# Substitutions in a minibinder against a B30.2/SPRY domain

The binder covers a surface of loops and neighbouring β-strands on a B30.2/SPRY domain-containing protein from Clupeocephala, where hydrophobic side chains lie among polar and charged ones. All structures and effects described here come from a prediction model rather than measurement, and real binding may differ.

Target sequence: MKRIQQYAVDVTLDPDTAHPGLSLSEDRKQVRHVDRRQNLPDNPNRFSLCTGILGKKGFSSGEFYYEVQVKGKTDWDLGVTRESSNRKGYITLSPQNGYWCVWLRNRYQYQANTSSPVCLSLREKPQKVGVFVDYEESQVSFYDVEARSRIYSFTGCTFTEKLYPYFRTLQK

Starting binder, 67 residues: QSAESEREMRKLGELVRDMIRRGASDEALRELRAFLRRMAHMVDPENRRRVLALLRMVERELRRRAQ

Predicted complex (target, then binder):
């Protein structure tokens, strides 16, 4: 854990990619879902149906790491995506479509988004999740930060573009 | 709802109804069912209700075929 944390980057969220139902904090580091939707102009980079958002900065080489607080959350997606990934309409979250994610559904169901999603058996609910990308080793790894344990690793990935942090939430 | 979101939900609805009407295979409907189940967790509450309505249509048709 300490070794990969040296590659930590400061992730801020990109409001141009935000689904219209998401509200960002002033420092662009927190996101929450709001009941009142804004009538925003269409934007080719914006998620249209899925309540997702991307990090502002993309990465195309080396190692990078970021952490996300998920304490008290019952439904979320978290990972990285390709710059060119589809953001409009419905999205199939898969490596083939440029998404490498772990998600939580229905309060307790953790899965990694392989082409046939893999159920993850976690001993405890993570409160903070770390995401580590090693571009040259073609790997995306997920960690329970406080337990200092690996949740899941995608290996043998095909990285041909910039990768952006990806998040989805319905939490207020 | 954005105009883009509304267009995309209409297209999805038309796809589901068309696949049932034209007699799409059980395998295709089961794939559509799985997709709609996943999508229901990814969209806002208003669109979720619409996705769940479409999911019920697919499940009803699969049950009808099993009789």
């Amino acid at each position: 854990m300490k070794r990969i944390q040296q590659y930590a980057v400061d992730v801020t969220l990109d409001p141009d990619t935000a689904h219209p139902g998401l509200s960002l904090s002033e420092d662009r580091k927190q996101v929450r879902h709001v009941d009142r939707r804004q009538n925003l102009p269409d934007n080719p980079n914006r998620f249209s149906l899925c309540t997702g958002i991307l990090g502002k900065k993309g990465f195309s080489s080396g190692e990078f790491y970021y952490e996300v607080q998920v304490k008290g959350k019952t439904d979320w997606d978290l990972g990285v995506t390709r710059e060119s990934s589809n953001r409009k309409g419905y999205i199939t979250l898969s490596p083939q479509n440029g998404y490498w994610c772990v998600w939580l559904r229905n309060r307790y169901q953790y899965q990694a988004n392989t082409s046939s999603p893999v159920c993850l058996s976690l001993r405890e609910k993570p409160q903070k999740v770390g995401v580590f990308v090693d571009y040259e080793e073609s790997q995306v790894s997920f960690y329970d930060v406080e337990a200092r344990s690996r949740i899941y690793s995608f290996t043998g990935c095909t990285f041909t573009e910039k990768l952006y942090p990806y998040f989805r939430t319905l939490q207020k | 709802q954005s105009a883009e979101s509304e267009r995309e939900m209409r297209k999805l609805g038309e796809l589901v109804r068309d696949m049932i009407r034209r007699g799409a295979s059980d395998e295709a409907l089961r794939e559509l069912r799985a997709f709609l189940r996943r999508m229901a967790h990814m969209v806002d509450p208003e669109n979720r209700r619409r996705v769940l309505a479409l999911l019920r249509m697919v499940e009803r048709e699969l049950r009808r075929r099993a009789q």

Binder helix 1 lies against loops carrying target Asp42, Leu49, Lys88 and Tyr90, while helix 2 extends from target Tyr90 to the strand residues Arg105 and Arg168. Each mutant is built from and compared with the parent sequence, the best binder so far.

## Arginine in place of Glu4

Arginine in place of Glu4, in helix 1, leaves predicted affinity about the same. Glutamate forms a salt bridge with target Lys88 but lies near target Asp42. Arginine reverses this arrangement, plausibly leaving a similar balance of attraction and repulsion. Glu4 stays.

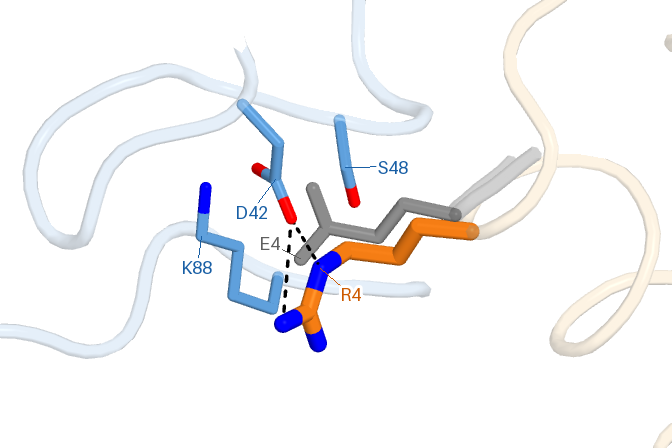
Arginine (orange) in place of Glu4 (gray), with target Asp42, Ser48 and Lys88 (blue). The close-ups each come from a single predicted structure, whose polar contacts are dashed; the discussion ignores those that don't recur across predictions.

## Alanine in place of Gln1

With alanine in place of Gln1, the mutant is predicted to bind about as well and is set aside. The terminal glutamine only grazes target Arg37, and alanine has no stable contact, so little appears to be lost.

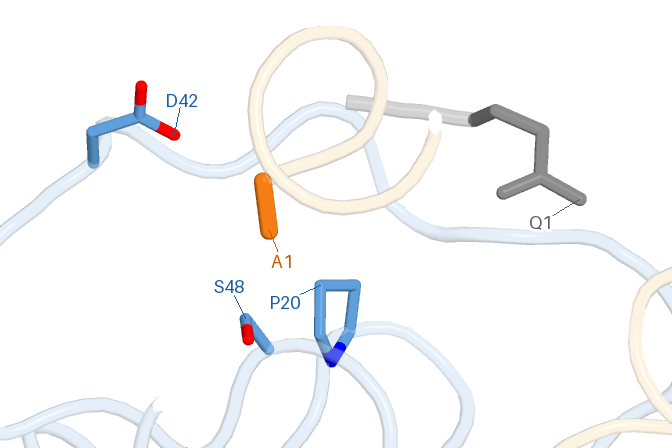
Alanine in place of Gln1 near target Pro20, Asp42 and Ser48, with the old binder overlaid on the new pose.

## Aspartate in place of Glu8

Aspartate in place of Glu8 makes little difference in silico. The shorter helix 1 side chain stops packing against target Leu49 and Lys88 but preserves hydrogen bonds to target Ser48 and the Gly89 backbone. Glu8 is retained.

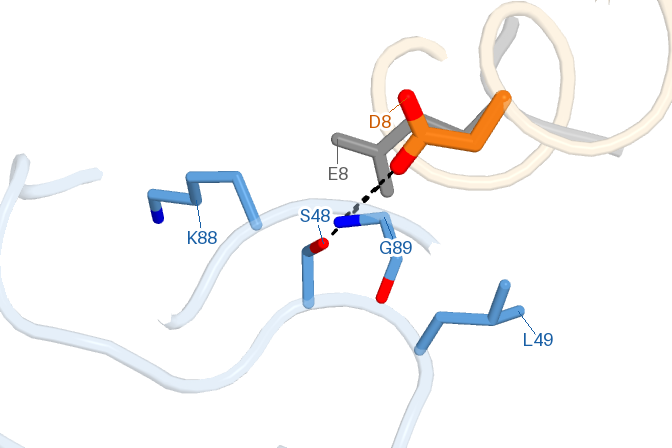
Aspartate in place of Glu8, with target Ser48, Leu49, Lys88 and Gly89.

## Lysine in place of Arg7, isoleucine in place of Phe35

With lysine in place of Arg7 and isoleucine in place of Phe35, predicted affinity increases. Position 7 in helix 1 loses its salt bridge to target Asp42, while position 35 in helix 2 still rests against target Tyr90. These contacts do not explain the gain. Both substitutions enter the parent sequence.

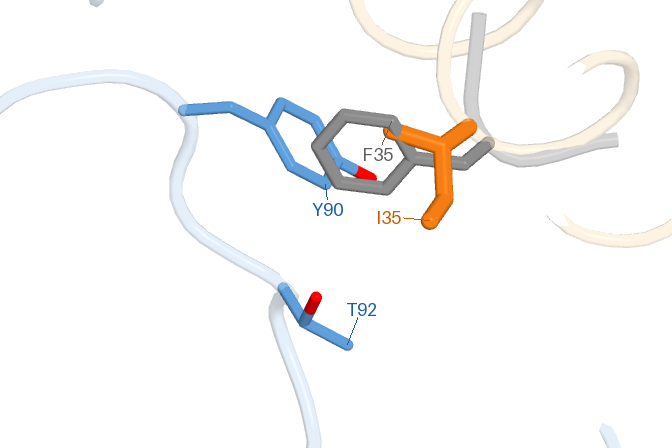
Isoleucine in place of Phe35, with target Tyr90 and Thr92.

## Glutamate in place of Arg38

Glutamate in place of Arg38 performs comparably in silico and is not adopted. This helix 2 position trades packing against target Trp103 for a hydrogen bond to target Tyr90, and binder Met42 gains contact with target Ile91. The changes may offset one another.

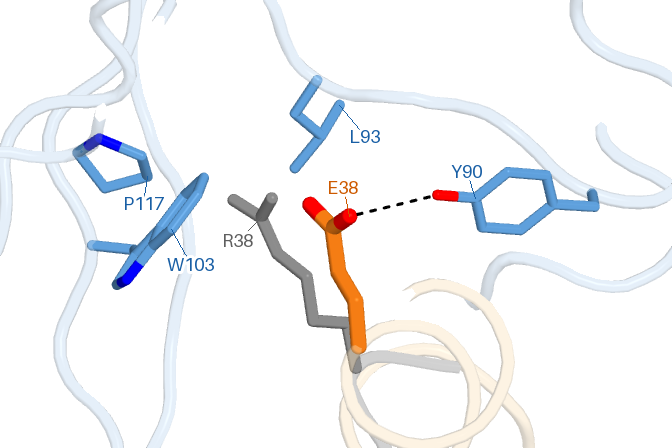
Glutamate in place of Arg38, with target Tyr90, Leu93 and Trp103.

## Tryptophan in place of Glu8, phenylalanine in place of Ile35

Tryptophan in place of Glu8, with phenylalanine in place of Ile35, has no clear effect on predicted binding. The indole reaches target Tyr90 but gives up hydrogen bonds to target Ser48 and Gly89, and binder Glu4 loses its salt bridge to target Lys88. Position 35 contacts target Tyr90 either way. Neither substitution is kept.

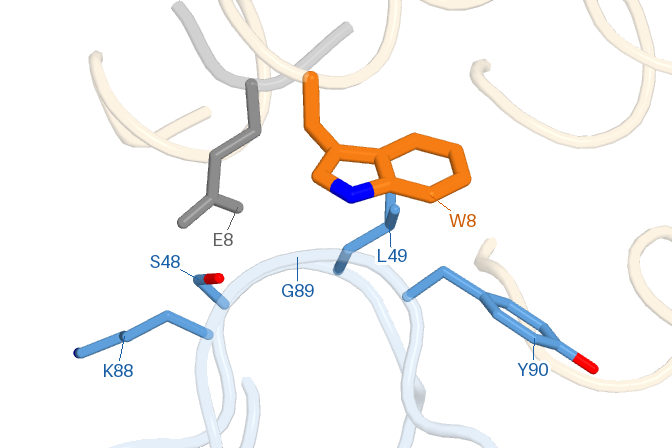
Tryptophan in place of Glu8, with target Ser48, Leu49, Gly89 and Tyr90.

## Lysine in place of Gln1, methionine in place of Arg38

The mutant with lysine in place of Gln1 and methionine in place of Arg38 roughly matches the parent sequence in silico and is set aside. Position 1 loses contact with target Arg37, and position 38 shifts from target Trp103 to Thr92 and Leu93. This new packing may compensate for the hydrogen bonds that binder Glu8 loses.

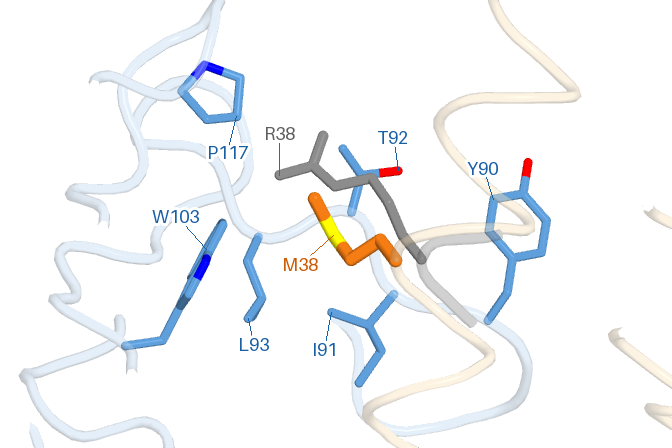
Methionine in place of Arg38, with target Thr92, Leu93 and Trp103.

## Glutamine in place of Ile35, asparagine in place of Arg38

Together, glutamine in place of Ile35 and asparagine in place of Arg38 are predicted to strengthen binding. Gln35 keeps contact with target Tyr90 and adds a hydrogen bond to target Thr92. Asn38 stays against target Trp103 and hydrogen-bonds to target Arg105, where a neutral amide may suit better than another positive charge.

The gain comes although binder Glu8 loses its hydrogen bonds to target Ser48 and Gly89. Neither amide can be credited alone, and both are carried forward.

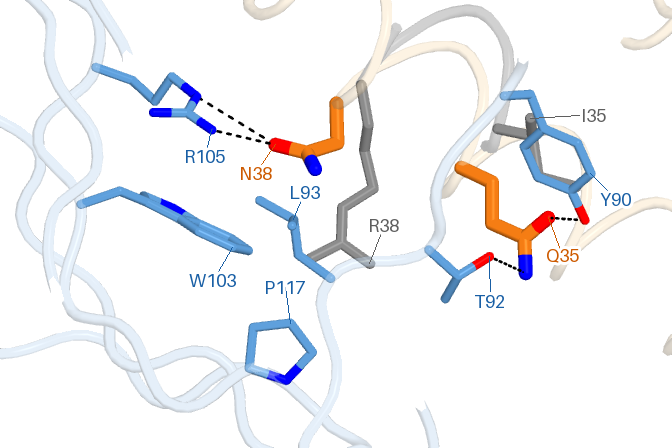
Glutamine in place of Ile35 and asparagine in place of Arg38, with target Tyr90, Thr92, Trp103 and Arg105.

## Lysine in place of Gln35, serine in place of Asp44

With lysine in place of Gln35 and serine in place of Asp44, the mutant underperforms in silico and is dropped. Lysine still meets target Tyr90 but lacks the hydrogen bond to target Thr92. Loop position 44 only skims the target before and after, so the lost bond is a plausible, though unisolated, cause.

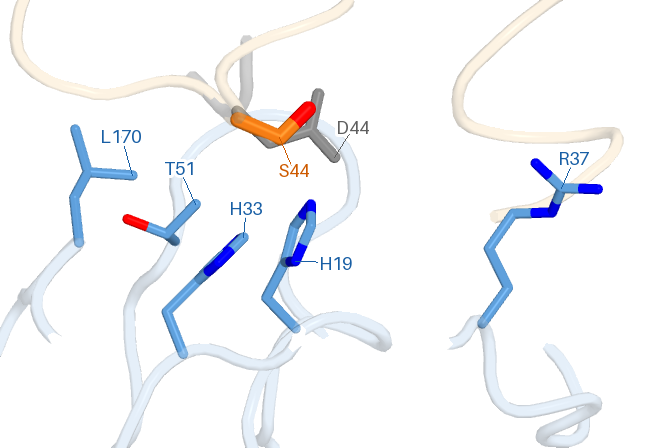
Serine in place of Asp44, with target His19, His33, Arg37 and Thr51.

## Tyrosine in place of Asn38, valine in place of Met42

With tyrosine in place of Asn38 and valine in place of Met42, predicted affinity decreases sharply, and the pair is rejected. No reliable pose emerges. In the parent sequence, Asn38 bonds to target Arg105, while Met42 nestles against target Cys50, Leu93 and Arg168 and pairs its backbone with that of target Thr51. Short, branched valine may underfill this site, or tyrosine may crowd its surroundings.

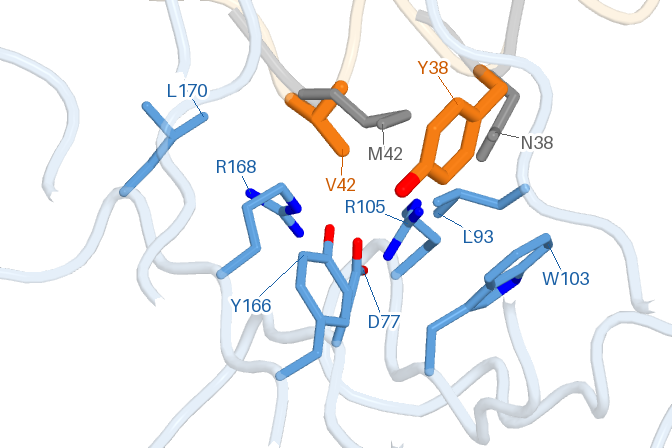
Tyrosine in place of Asn38 and valine in place of Met42, overlaid on the earlier pose, with target Leu93, Trp103, Arg105 and Arg168.

## Leucine in place of Asp44

Leucine in place of Asp44 leaves predicted binding essentially unchanged. Glancing contacts give way to packing against target His19 and Thr51, which apparently brings little net benefit at this loop position. Asp44 stays.

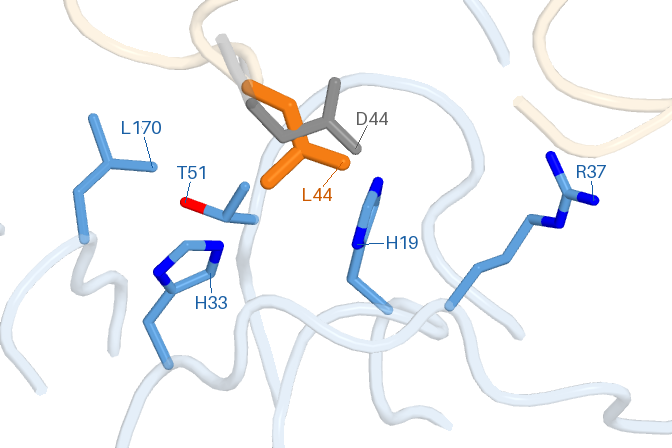
Leucine in place of Asp44, with target His19, Arg37 and Thr51.

## Phenylalanine in place of Ser2, alanine in place of Val43

Phenylalanine in place of Ser2, with alanine in place of Val43, is predicted to weaken binding greatly. The mutant cannot be placed with confidence and is discarded. Of the original loop residues, Ser2 only brushes target Arg37, whereas Val43 packs against target Leu49. Trimming that hydrophobic contact may be responsible, although an effect of Phe2 cannot be excluded.

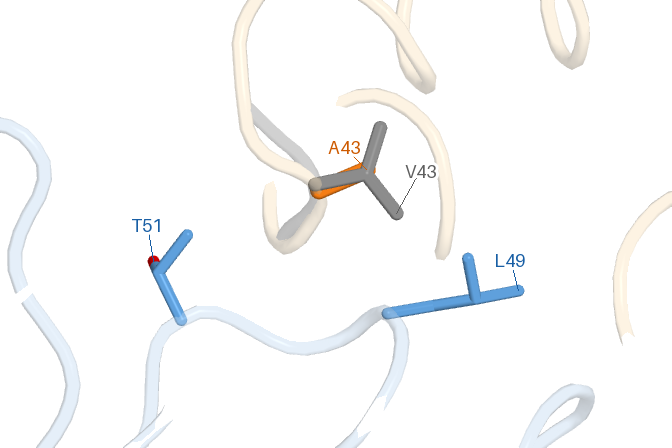
Alanine in place of Val43, with target Leu49 and Thr51.

## Glutamate in place of Met9, tyrosine in place of Asn47

The mutant with glutamate in place of Met9 and tyrosine in place of Asn47 is predicted to bind worse and is not kept. Position 9 in helix 1 loses its packing against target Leu49, and binder Glu4 also loses packing. Tyr47 in helix 3 now lies against that leucine, and binder Asp44 gains a backbone hydrogen bond to it. These additions may not repay the cost of putting a charge where methionine covers a hydrophobic side chain.

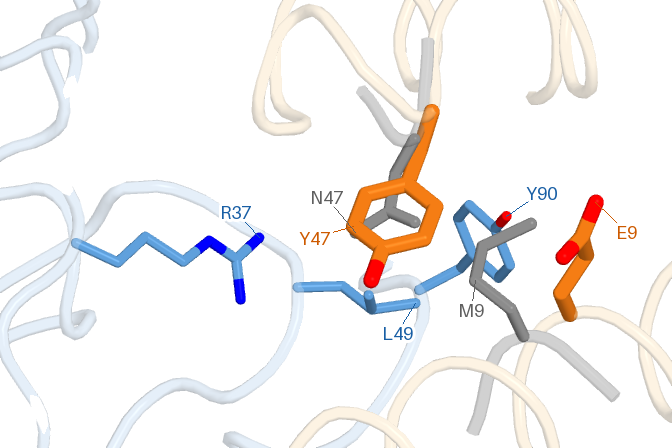
Glutamate in place of Met9 and tyrosine in place of Asn47, with target Arg37, Leu49 and Tyr90.

## Phenylalanine in place of Met39

With phenylalanine in place of Met39, the mutant far outperforms the parent sequence in silico and replaces it. The helix 2 side chain keeps its contacts with target Leu49 and Tyr90 and adds target Ile91, which binder Met42 now also touches. The broad, rigid ring probably fills the space between these hydrophobic loop residues better than flexible methionine.

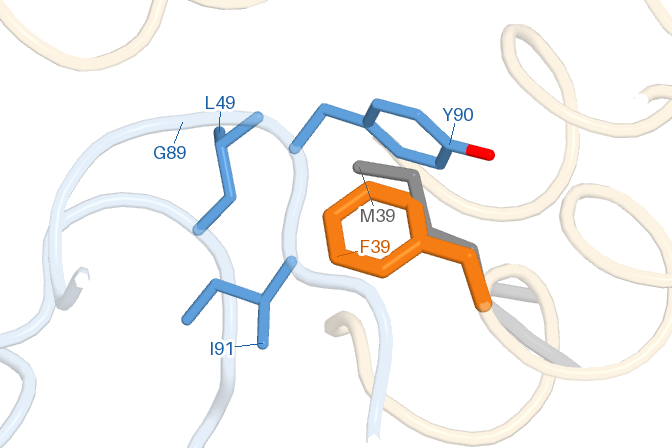
Phenylalanine in place of Met39, with target Leu49, Tyr90 and Ile91.

## Aspartate in place of Glu8, tryptophan in place of Ala34

Aspartate in place of Glu8 and tryptophan in place of Ala34 give a large decrease in predicted affinity. The binder adopts a different pose. Unlike alanine, which has no stable contact, Trp34 in helix 2 engages target Asp75, Arg105, Arg168 and Leu170. Asp8 bonds to target Ser48 but loses target Leu49 and Lys88. Since Asp8 alone is neutral in the starting binder, the bulky indole is the likelier cause, although the background differs. Neither is adopted.

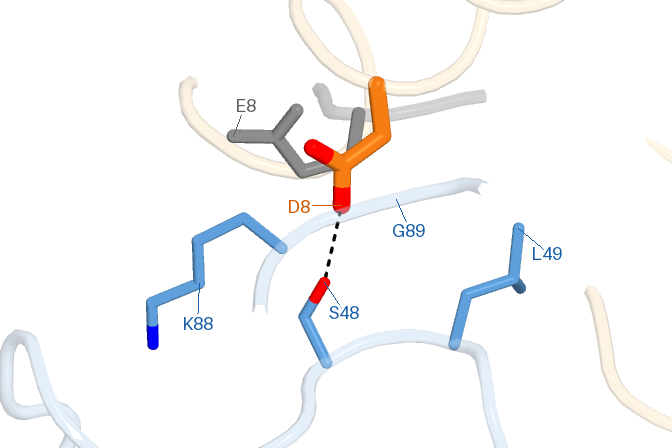
Aspartate in place of Glu8, with target Ser48, Leu49, Lys88 and Gly89.

## Arginine in place of Glu4 in the current parent sequence

Arginine in place of Glu4 is now predicted to weaken binding severely, so Glu4 stays. The substitution removes the salt bridge to target Lys88, and no dependable pose is found. The contacts do not explain why the starting binder tolerates it. One possibility is that the bridge matters more once binder Arg7 no longer pairs with target Asp42.

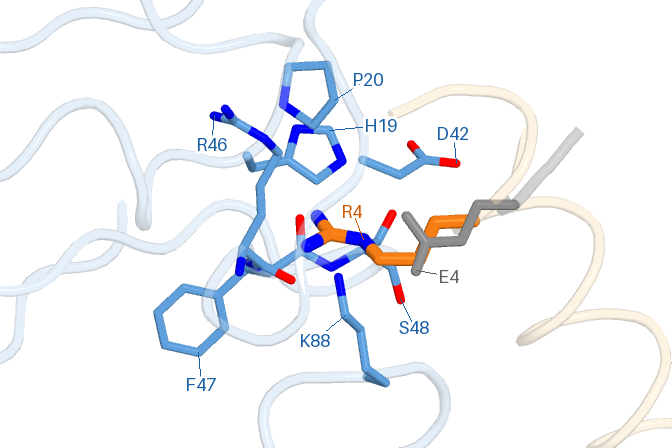
Arginine in place of Glu4, overlaid on the earlier pose, with target Asp42, Ser48 and Lys88.

## Arginine in place of Glu4, histidine in place of Asn47

With arginine in place of Glu4 and histidine in place of Asn47, the mutant is predicted to bind far worse and is rejected. In its altered pose, Arg4 lacks the bridge to target Lys88 and only grazes target Asp42. His47 loses the faint contacts of asparagine with target Arg37 and Leu49. The preceding mutant suggests that Arg4 is enough to cause the decline.

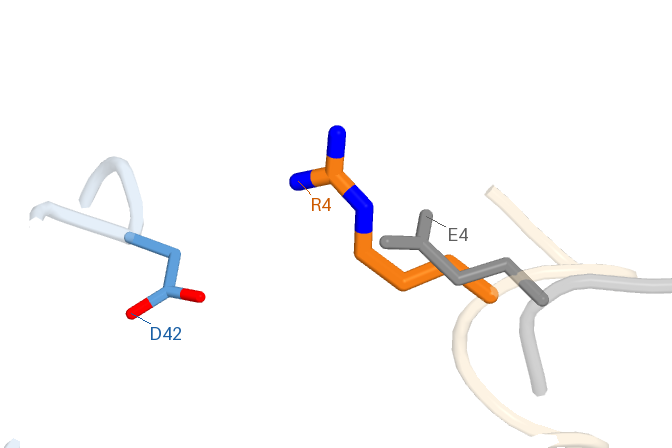
Arginine in place of Glu4 near target Asp42, with the old binder overlaid on the new pose.

## The resulting binder and what the predictions favor

The best design carries Lys7, Gln35, Asn38 and Phe39. It is predicted to bind far better than the starting binder, with a confidently modelled interface.

Final sequence: QSAESEKEMRKLGELVRDMIRRGASDEALRELRAQLRNFAHMVDPENRRRVLALLRMVERELRRRAQ

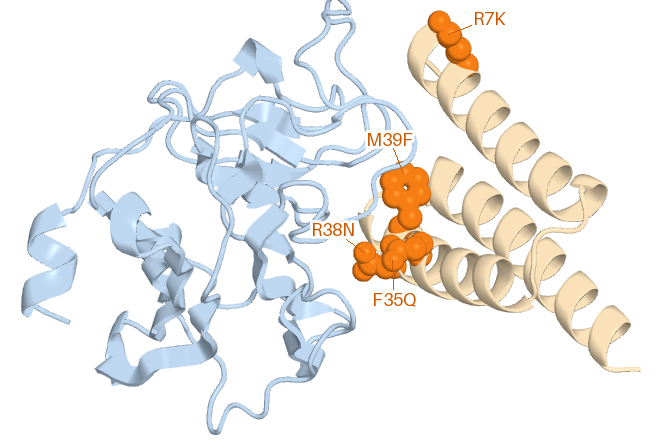
The final complex, with the target in pale blue, the binder in pale orange and the substituted side chains as orange spheres.

The predictions favor hydrophobic coverage of target Leu49, Tyr90 and Ile91. Phenylalanine at binder position 39 provides the clearest gain. Binder Met9, Met42 and Val43 appear worth preserving, although each is changed only alongside another residue.

Beside this core, the predictions favor neutral amides at binder positions 35 and 38. In the final model Asn38 hydrogen-bonds to target Arg105, while Gln35 simply packs against target Thr92. Position 4 is best left as glutamate, paired with target Lys88, whereas positions 1, 8 and 44 each tolerate a substitution without predicted benefit.

The predictions disfavor arginine at position 4 in the final background. Less certainly, the paired substitutions argue against charge at positions 9 and 35, large aromatic residues at 34 and 38, and shorter side chains at 42 and 43.